The target was a core-binding (CB) domain-containing protein from Actinomycetes.

Target sequence: MPLLDLTKITTGLSKTWTGYLGDWDRTLRSAGHPETTRYNYLLAATQLARYLEEYSPDPDADDAADDPCEVTKAHIEAFQAWMIETRSGATALNKHKGLQQFFNG

Starting minibinder: SKSRKEKSEDLYDYSLNFAREVKKESKDPETRKASQEMINLLKKIASKGLSPREAYAAILFGIVAFMVSPPKDAEKIIKAFAKLL

This is the structural model for those sequences.
């Protein structure tokens, strides 16, 4: 089985999120990107969608977990803060450490 | 509620500021390269006359790749996306 199985990695996401991720995968494929690169990016994007499912709602009433078009600056700020607090992924920690040095300096 | 154009502009401004701050503060050369490619992508999106929906999607998936991918992967993904615009 291929590593990138769009149905598997989007399981439980809304149709709208799944559609956007599918469009993105087609874009990456047309650019000739290998399966592992496409898998890593799409899996990362699902982390945002799943974060929004778990820690939504936005008090302003749009449900970004159901539609990526409802994602706002505030959602991205919250997602970034959540990744820093939970220490998810080495990349988030590296970028957070740079920002911490800035704010602490 | 904000229009798609307004959401696109807000996300653009946030993403640009975030990438610039990471580039300024990071001591990792690969992170600085990824930050520069994120900045390059954002400027290309602004210049291409994309519809608000196209611009929003490009910005959203660019910033997510930048935030969650290892720096070398983020650089490659962001460069590839910029070439397609």
């Amino acid at each position: 089985m291929p590593l990138l199985d769009l149905t598997k990695i989007t399981t439980g996401l809304s149709k709208t999120w799944t559609g956007y991720l599918g469009d993105w995968d087609r874009t990456l494929r047309s650019a000739g990107h290998p399966e592992t690169t496409r898998y890593n990016y799409l899996l990362a994007a699902t982390q945002l969608a799943r974060y929004l499912e778990e820690y939504s709602p936005d008090p302003d009433a749009d449900d970004a977990a159901d539609d990526p078009c409802e994602v706002t600056k505030a959602h991205i700020e919250a997602f970034q803060a959540w990744m820093i607090e939970t220490r998810s992924g080495a990349t988030a920690l590296n970028k957070h450490k740079g920002l911490q040095q800035f704010f602490n300096g | 509620s904000k229009s798609r154009k307004e959401k696109s502009e807000d996300l653009y401004d946030y993403s640009l500021n975030f990438a610039r701050e990471v580039k300024k503060e990071s001591k990792d050369p690969e992170t600085r390269k990824a930050s520069q490619e994120m900045i390059n992508l954002l400027k290309k999106i602004a210049s291409k006359g994309l519809s608000p929906r196209e611009a929003y999607a490009a910005i959203l998936f660019g910033i997510v790749a930048f935030m969650v991918s290892p720096p070398k992967d983020a650089e490659k993904i962001i460069k590839a996306f910029a070439k397609l615009l």

All structures and binding outcomes here were computed rather than measured.

## Step 1: E21L, F66E, M67W, P70N

Binder F66 lay against target K95 and made a backbone hydrogen bond with it, while M67 touched target I76 and Q80. Binder E21 and P70 only grazed the target. With these four substitutions, predicted affinity fell, so the starting design remained the reference, the best so far. The variant could not be placed reliably, and no single substitution could be blamed.

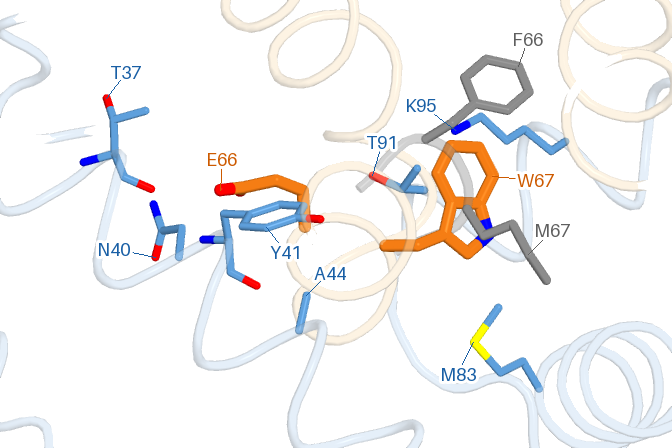
M67W and F66E laid onto the earlier pose, with old side chains gray, new ones orange and target residues, including M83 and K95, blue. Here and below, any dashes link polar atoms that lie close in one sampled model; only those that persist from model to model count as bonds in the text.

## Step 2: Y14Q

Binder Y14, in helix 1, rested on target K73, I76 and E77. Y14Q left a weaker predicted binder. Its pose was uncertain, but glutamine probably could not replace the ring's broad packing surface.

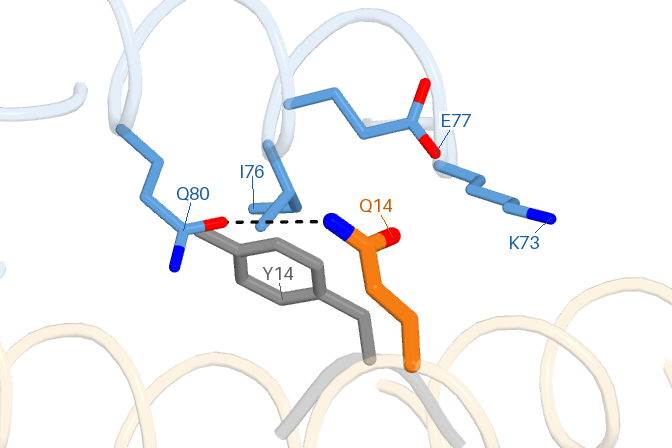
Y14Q beside target K73, I76, E77 and Q80.

## Step 3: K24Q

Binder K24, in helix 1, had no lasting target contact. Carrying K24Q, the binder was predicted to bind about like the reference, which was retained. No dependable pose emerged, though the result suited a position outside the interface.

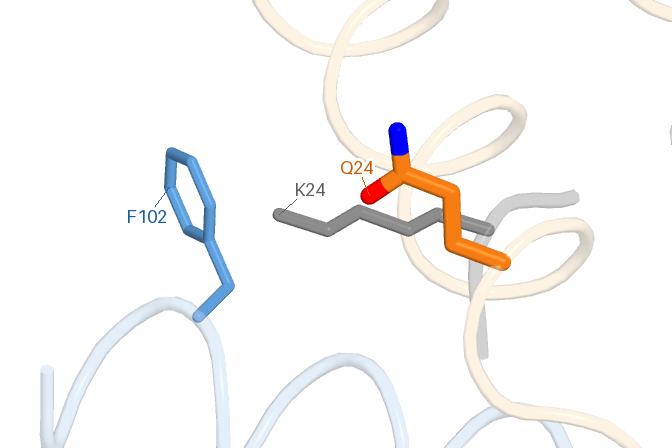
K24Q with target F102.

## Step 4: K83S

Binder K83, in helix 4, also lacked a steady partner. K83S was expected to raise affinity and joined the reference. The serine hydrogen-bonded to target H33, suggesting that a short hydroxyl suited this loop better than a long, charged chain. Contacts elsewhere shifted too, including lost packing on target Y20.

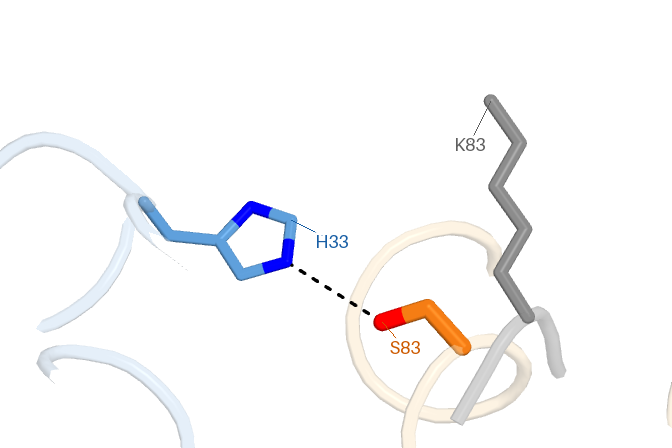
K83S with target H33.

## Step 5: E25D

Binder E25, in helix 1, just brushed target Q101. In the E25D variant, the modelled hold was essentially unchanged, and the reference stood. Aspartate kept the charge but made no consistent contact, so that touch probably mattered little.

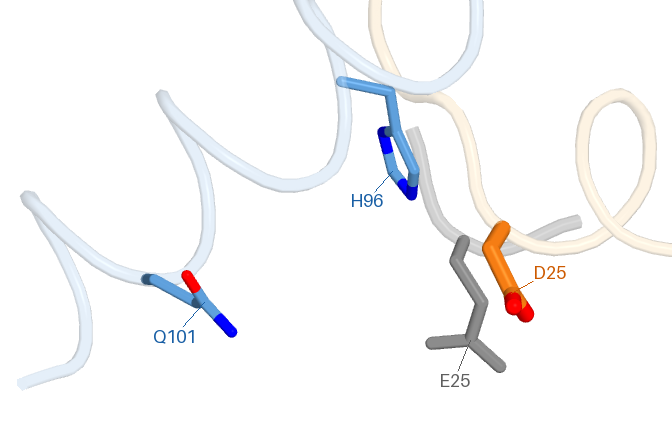
E25D with target H96 and Q101.

## Step 6: L11W, Y14H, S26N, D28N

Binder Y14 now hydrogen-bonded to target Q80 and also reached F102 and F103. Binder L11 skimmed target K73 and I76, while loop residues S26 and D28 had no regular contact. With these substitutions, predicted affinity dropped, and the set was discarded. No reliable pose was available. Losing Y14 was a plausible cause, given step 2, but was not isolated here.

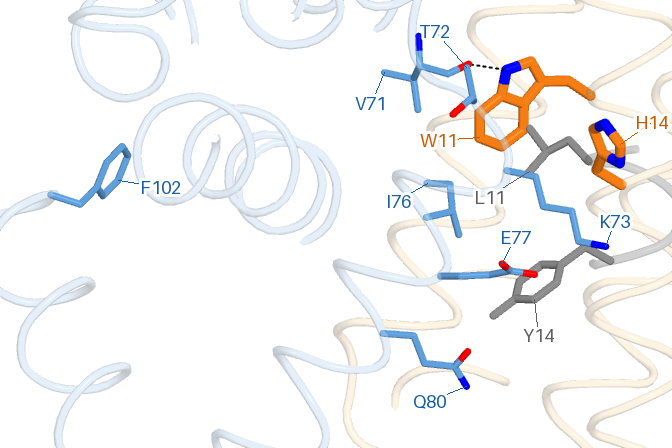
Y14H and L11W with target residues including K73, I76 and Q80.

## Step 7: F81I

In the reference, binder F81 in helix 4 only grazed target Y41. F81I left a far stronger predicted binder and was carried forward. Isoleucine packed against target W24, while binder A57 regained target Y20 and binder V64 reached target A44. The smaller, branched side chain may have let the helices seat better.

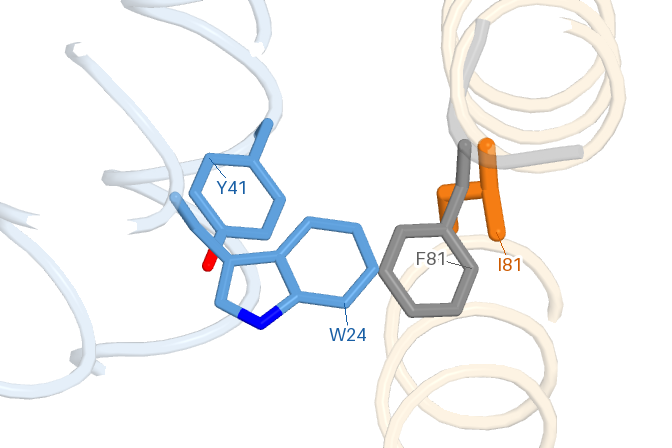
F81I with target W24 and Y41.

## Step 8: F61L

Binder F61, in helix 3, sat among target W17, Y20, L21, W24, Y41 and A45. With F61L, computed binding deteriorated, so phenylalanine stayed. Leucine reached only target W24 and Y41, apparently too small to fill this aromatic-rich pocket.

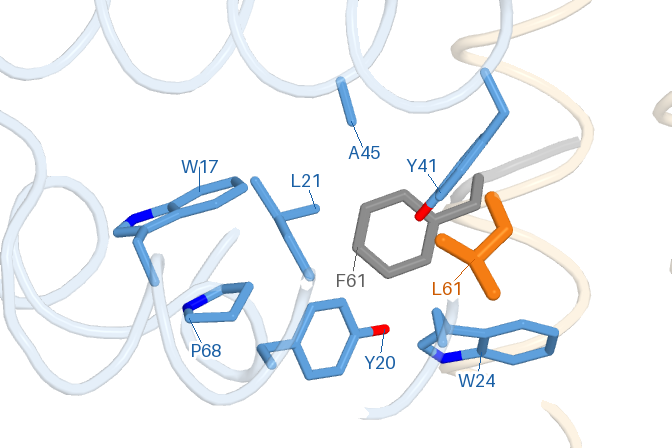
F61L amid target residues including Y20, W24 and Y41.

## Step 9: K7W

Binder K7, in helix 1, formed a salt bridge with target E70. Carrying K7W, the binder was predicted to bind worse, and lysine was kept. Tryptophan leaned on target T72, which probably did not repay the lost charge pair.

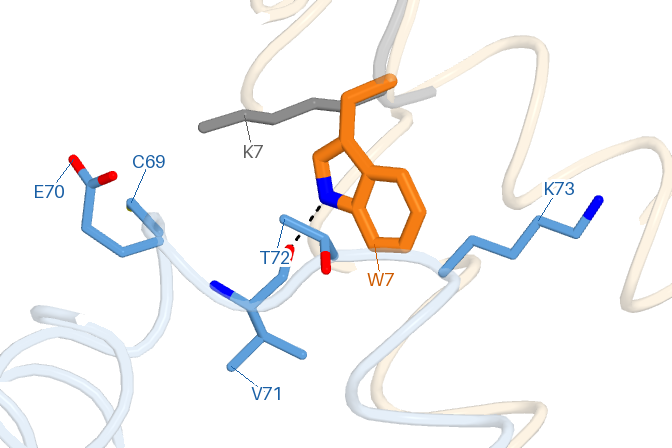
K7W with target residues including E70 and T72.

## Step 10: A74M

Binder A74, in helix 4, made no persistent target contact. A74M was expected to lower affinity and was not adopted. Methionine touched target H96, and binder I81 gained target Y41. Those additions did not explain the decline, though extra bulk may have been unwelcome.

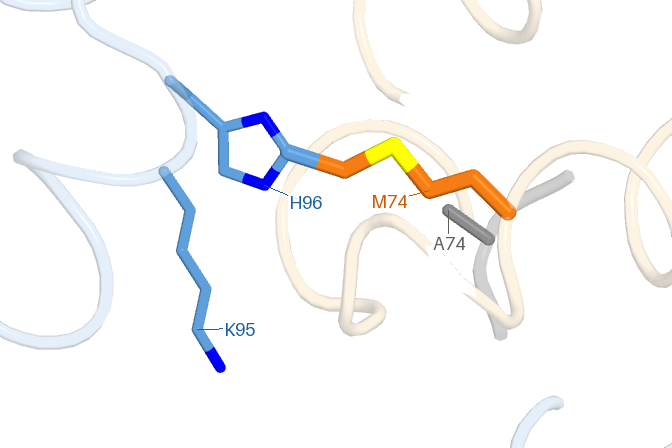
A74M with target K95 and H96.

## Step 11: A74W

The same noncontacting alanine was next replaced by tryptophan. In the A74W variant, the predicted hold was far weaker, so alanine remained. Tryptophan found no steady partner, while binder I77 lost target N40 and binder I81 lost target W24. Together with A74M, this suggested that larger side chains increasingly disturbed how helix 4 sat.

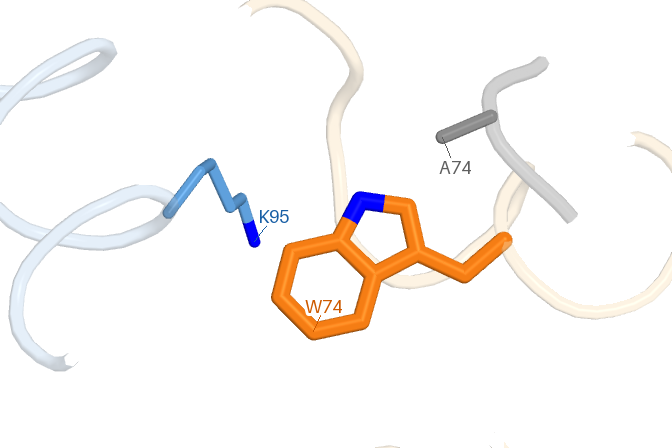
A74W with target K95.

## Step 12: Y56H

Binder Y56, in helix 3, touched target C69 and hydrogen-bonded to the backbone of target V71. Through Y56H, predicted affinity rose sharply, giving a new reference. Histidine kept both contacts and added a hydrogen bond to the target C69 backbone, while binder L60 reached target L48. The compact polar ring probably fitted this stretch of backbone more closely.

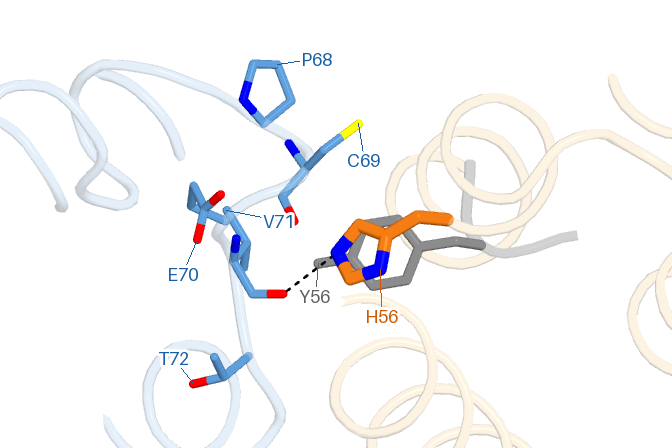
Y56H beside target P68 through T72.

## Step 13: V68Y

Binder V68, in helix 3, nestled against target A44 and F79. V68Y left a weaker predicted binder and was set aside. Tyrosine kept target F79 but lost A44, and contacts shifted elsewhere, suggesting the ring was too large for the site.

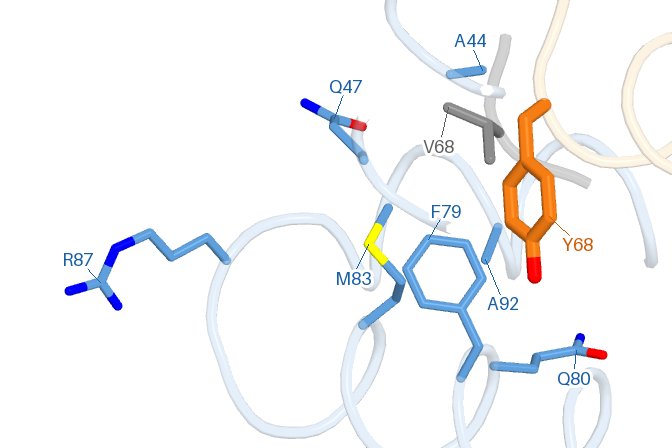
V68Y with target residues including A44 and F79.

## Step 14: G49K, R53K, A57L, V68T

In helix 3, binder R53 formed a salt bridge with target D67, hydrogen-bonded to Y20 and touched C69. Binder A57 met target Y20 and W24, binder V68 met target A44 and F79, and loop residue G49 had no steady partner. With all four substitutions, computed binding held about steady, so the reference stood.

Binder L57 extended to target P68 and C69, but K53 kept only target C69. Binder T68 traded target A44 for M83, and K49 remained unengaged. Gains and losses may have cancelled.

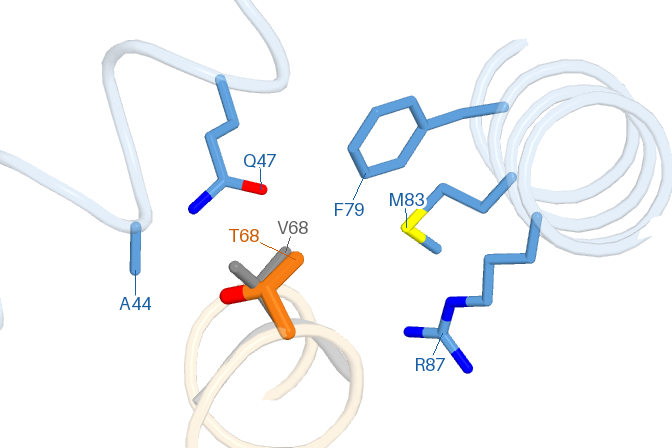
V68T with target residues including A44, F79 and M83.

## Step 15: I77A

Binder I77, in helix 4, lay against target N40 and Y41. Carrying I77A, the binder was predicted to bind worse, so isoleucine stayed. Alanine retained only target Y41, and new contacts elsewhere apparently did not offset the lost hydrophobic surface.

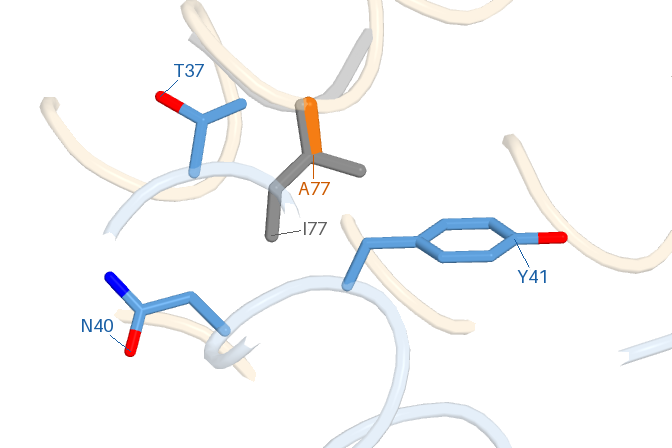
I77A with target T37, N40 and Y41.

## Step 16: V68Q

Binder V68, still against target A44 and F79, was changed to glutamine. V68Q was expected to lower affinity and was dropped. Glutamine kept both partners and added target M83, but binder L11, A57 and L60 each lost packing. A longer, polar side chain probably fitted this nonpolar patch poorly.

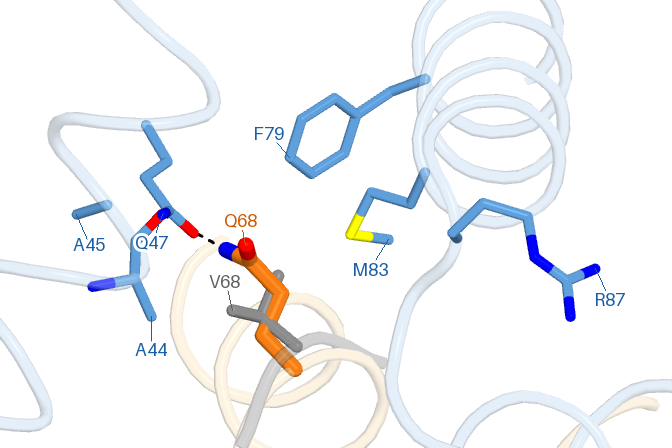
V68Q with target residues including A44, F79 and M83.

## Step 17: R4L, R53T, E54F, A57L

Binder R4, in helix 1, paired with target E70 and hydrogen-bonded to the target C69 backbone. Binder R53 engaged target Y20, D67 and C69, binder A57 touched target Y20 and W24, and binder E54 had no stable contact. In this variant, the predicted hold was stronger, and it became the reference.

The pose shifted. Binder L4 met target C69, T53 met target Y20 and C69, and F54 reached target W24. Binder L57 spanned target Y20, W24, P68 and C69, while binder H56 moved a hydrogen bond from the backbone of target C69 to that of P68. Added nonpolar packing may have outweighed the lost salt bridges, but no substitution could be credited alone.

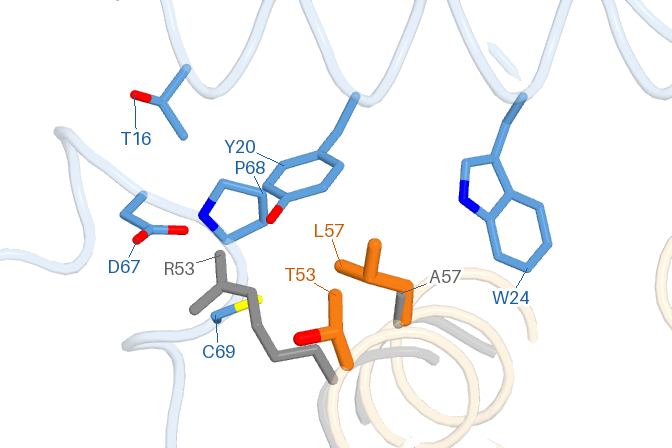
A57L and R53T with target residues including Y20, W24 and C69.

## The final design and what the predictions favored

The step 17 variant was the overall best, predicted to bind far better than the start, with a confidently modelled interface. It carried R4L, R53T, E54F, Y56H, A57L, F81I and K83S.

Final sequence: SKSLKEKSEDLYDYSLNFAREVKKESKDPETRKASQEMINLLKKIASKGLSPTFAHLAILFGIVAFMVSPPKDAEKIIKAIASLL

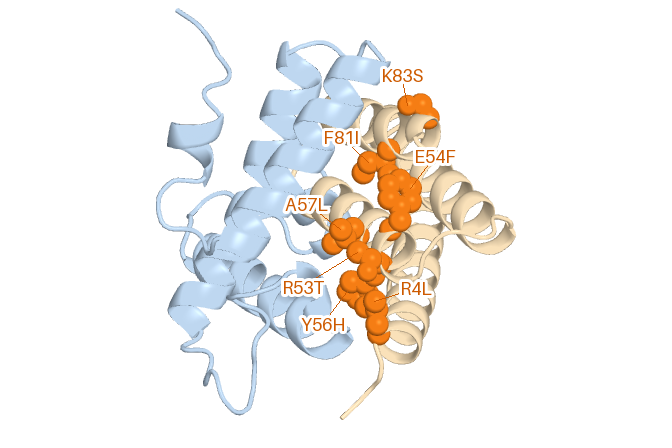
The final complex, with the target pale blue, the binder pale orange and side chains that differ from the start as orange spheres.

The predictions favored a closely fitted hydrophobic face on binder helix 3. Aromatic F61 filled the pocket at target L21, W24, Y41 and A45, flanked by binder L57, L60, V64 and M67, with compact V68 against target A44 and F79. Histidine suited binder position 56, where it bonded to the target backbone.

On helix 4, they favored isoleucines at 77 and 81, facing target Y41 and W24, and a small hydrogen-bonding residue at 83 for target H33. On helix 1, they favored keeping Y14 across target K73, I76 and E77, and a positive charge at 7 opposite target E70.

They argued against bulk at binder position 74, large or long polar side chains at 68, and smaller ones at 14, 61 or 77.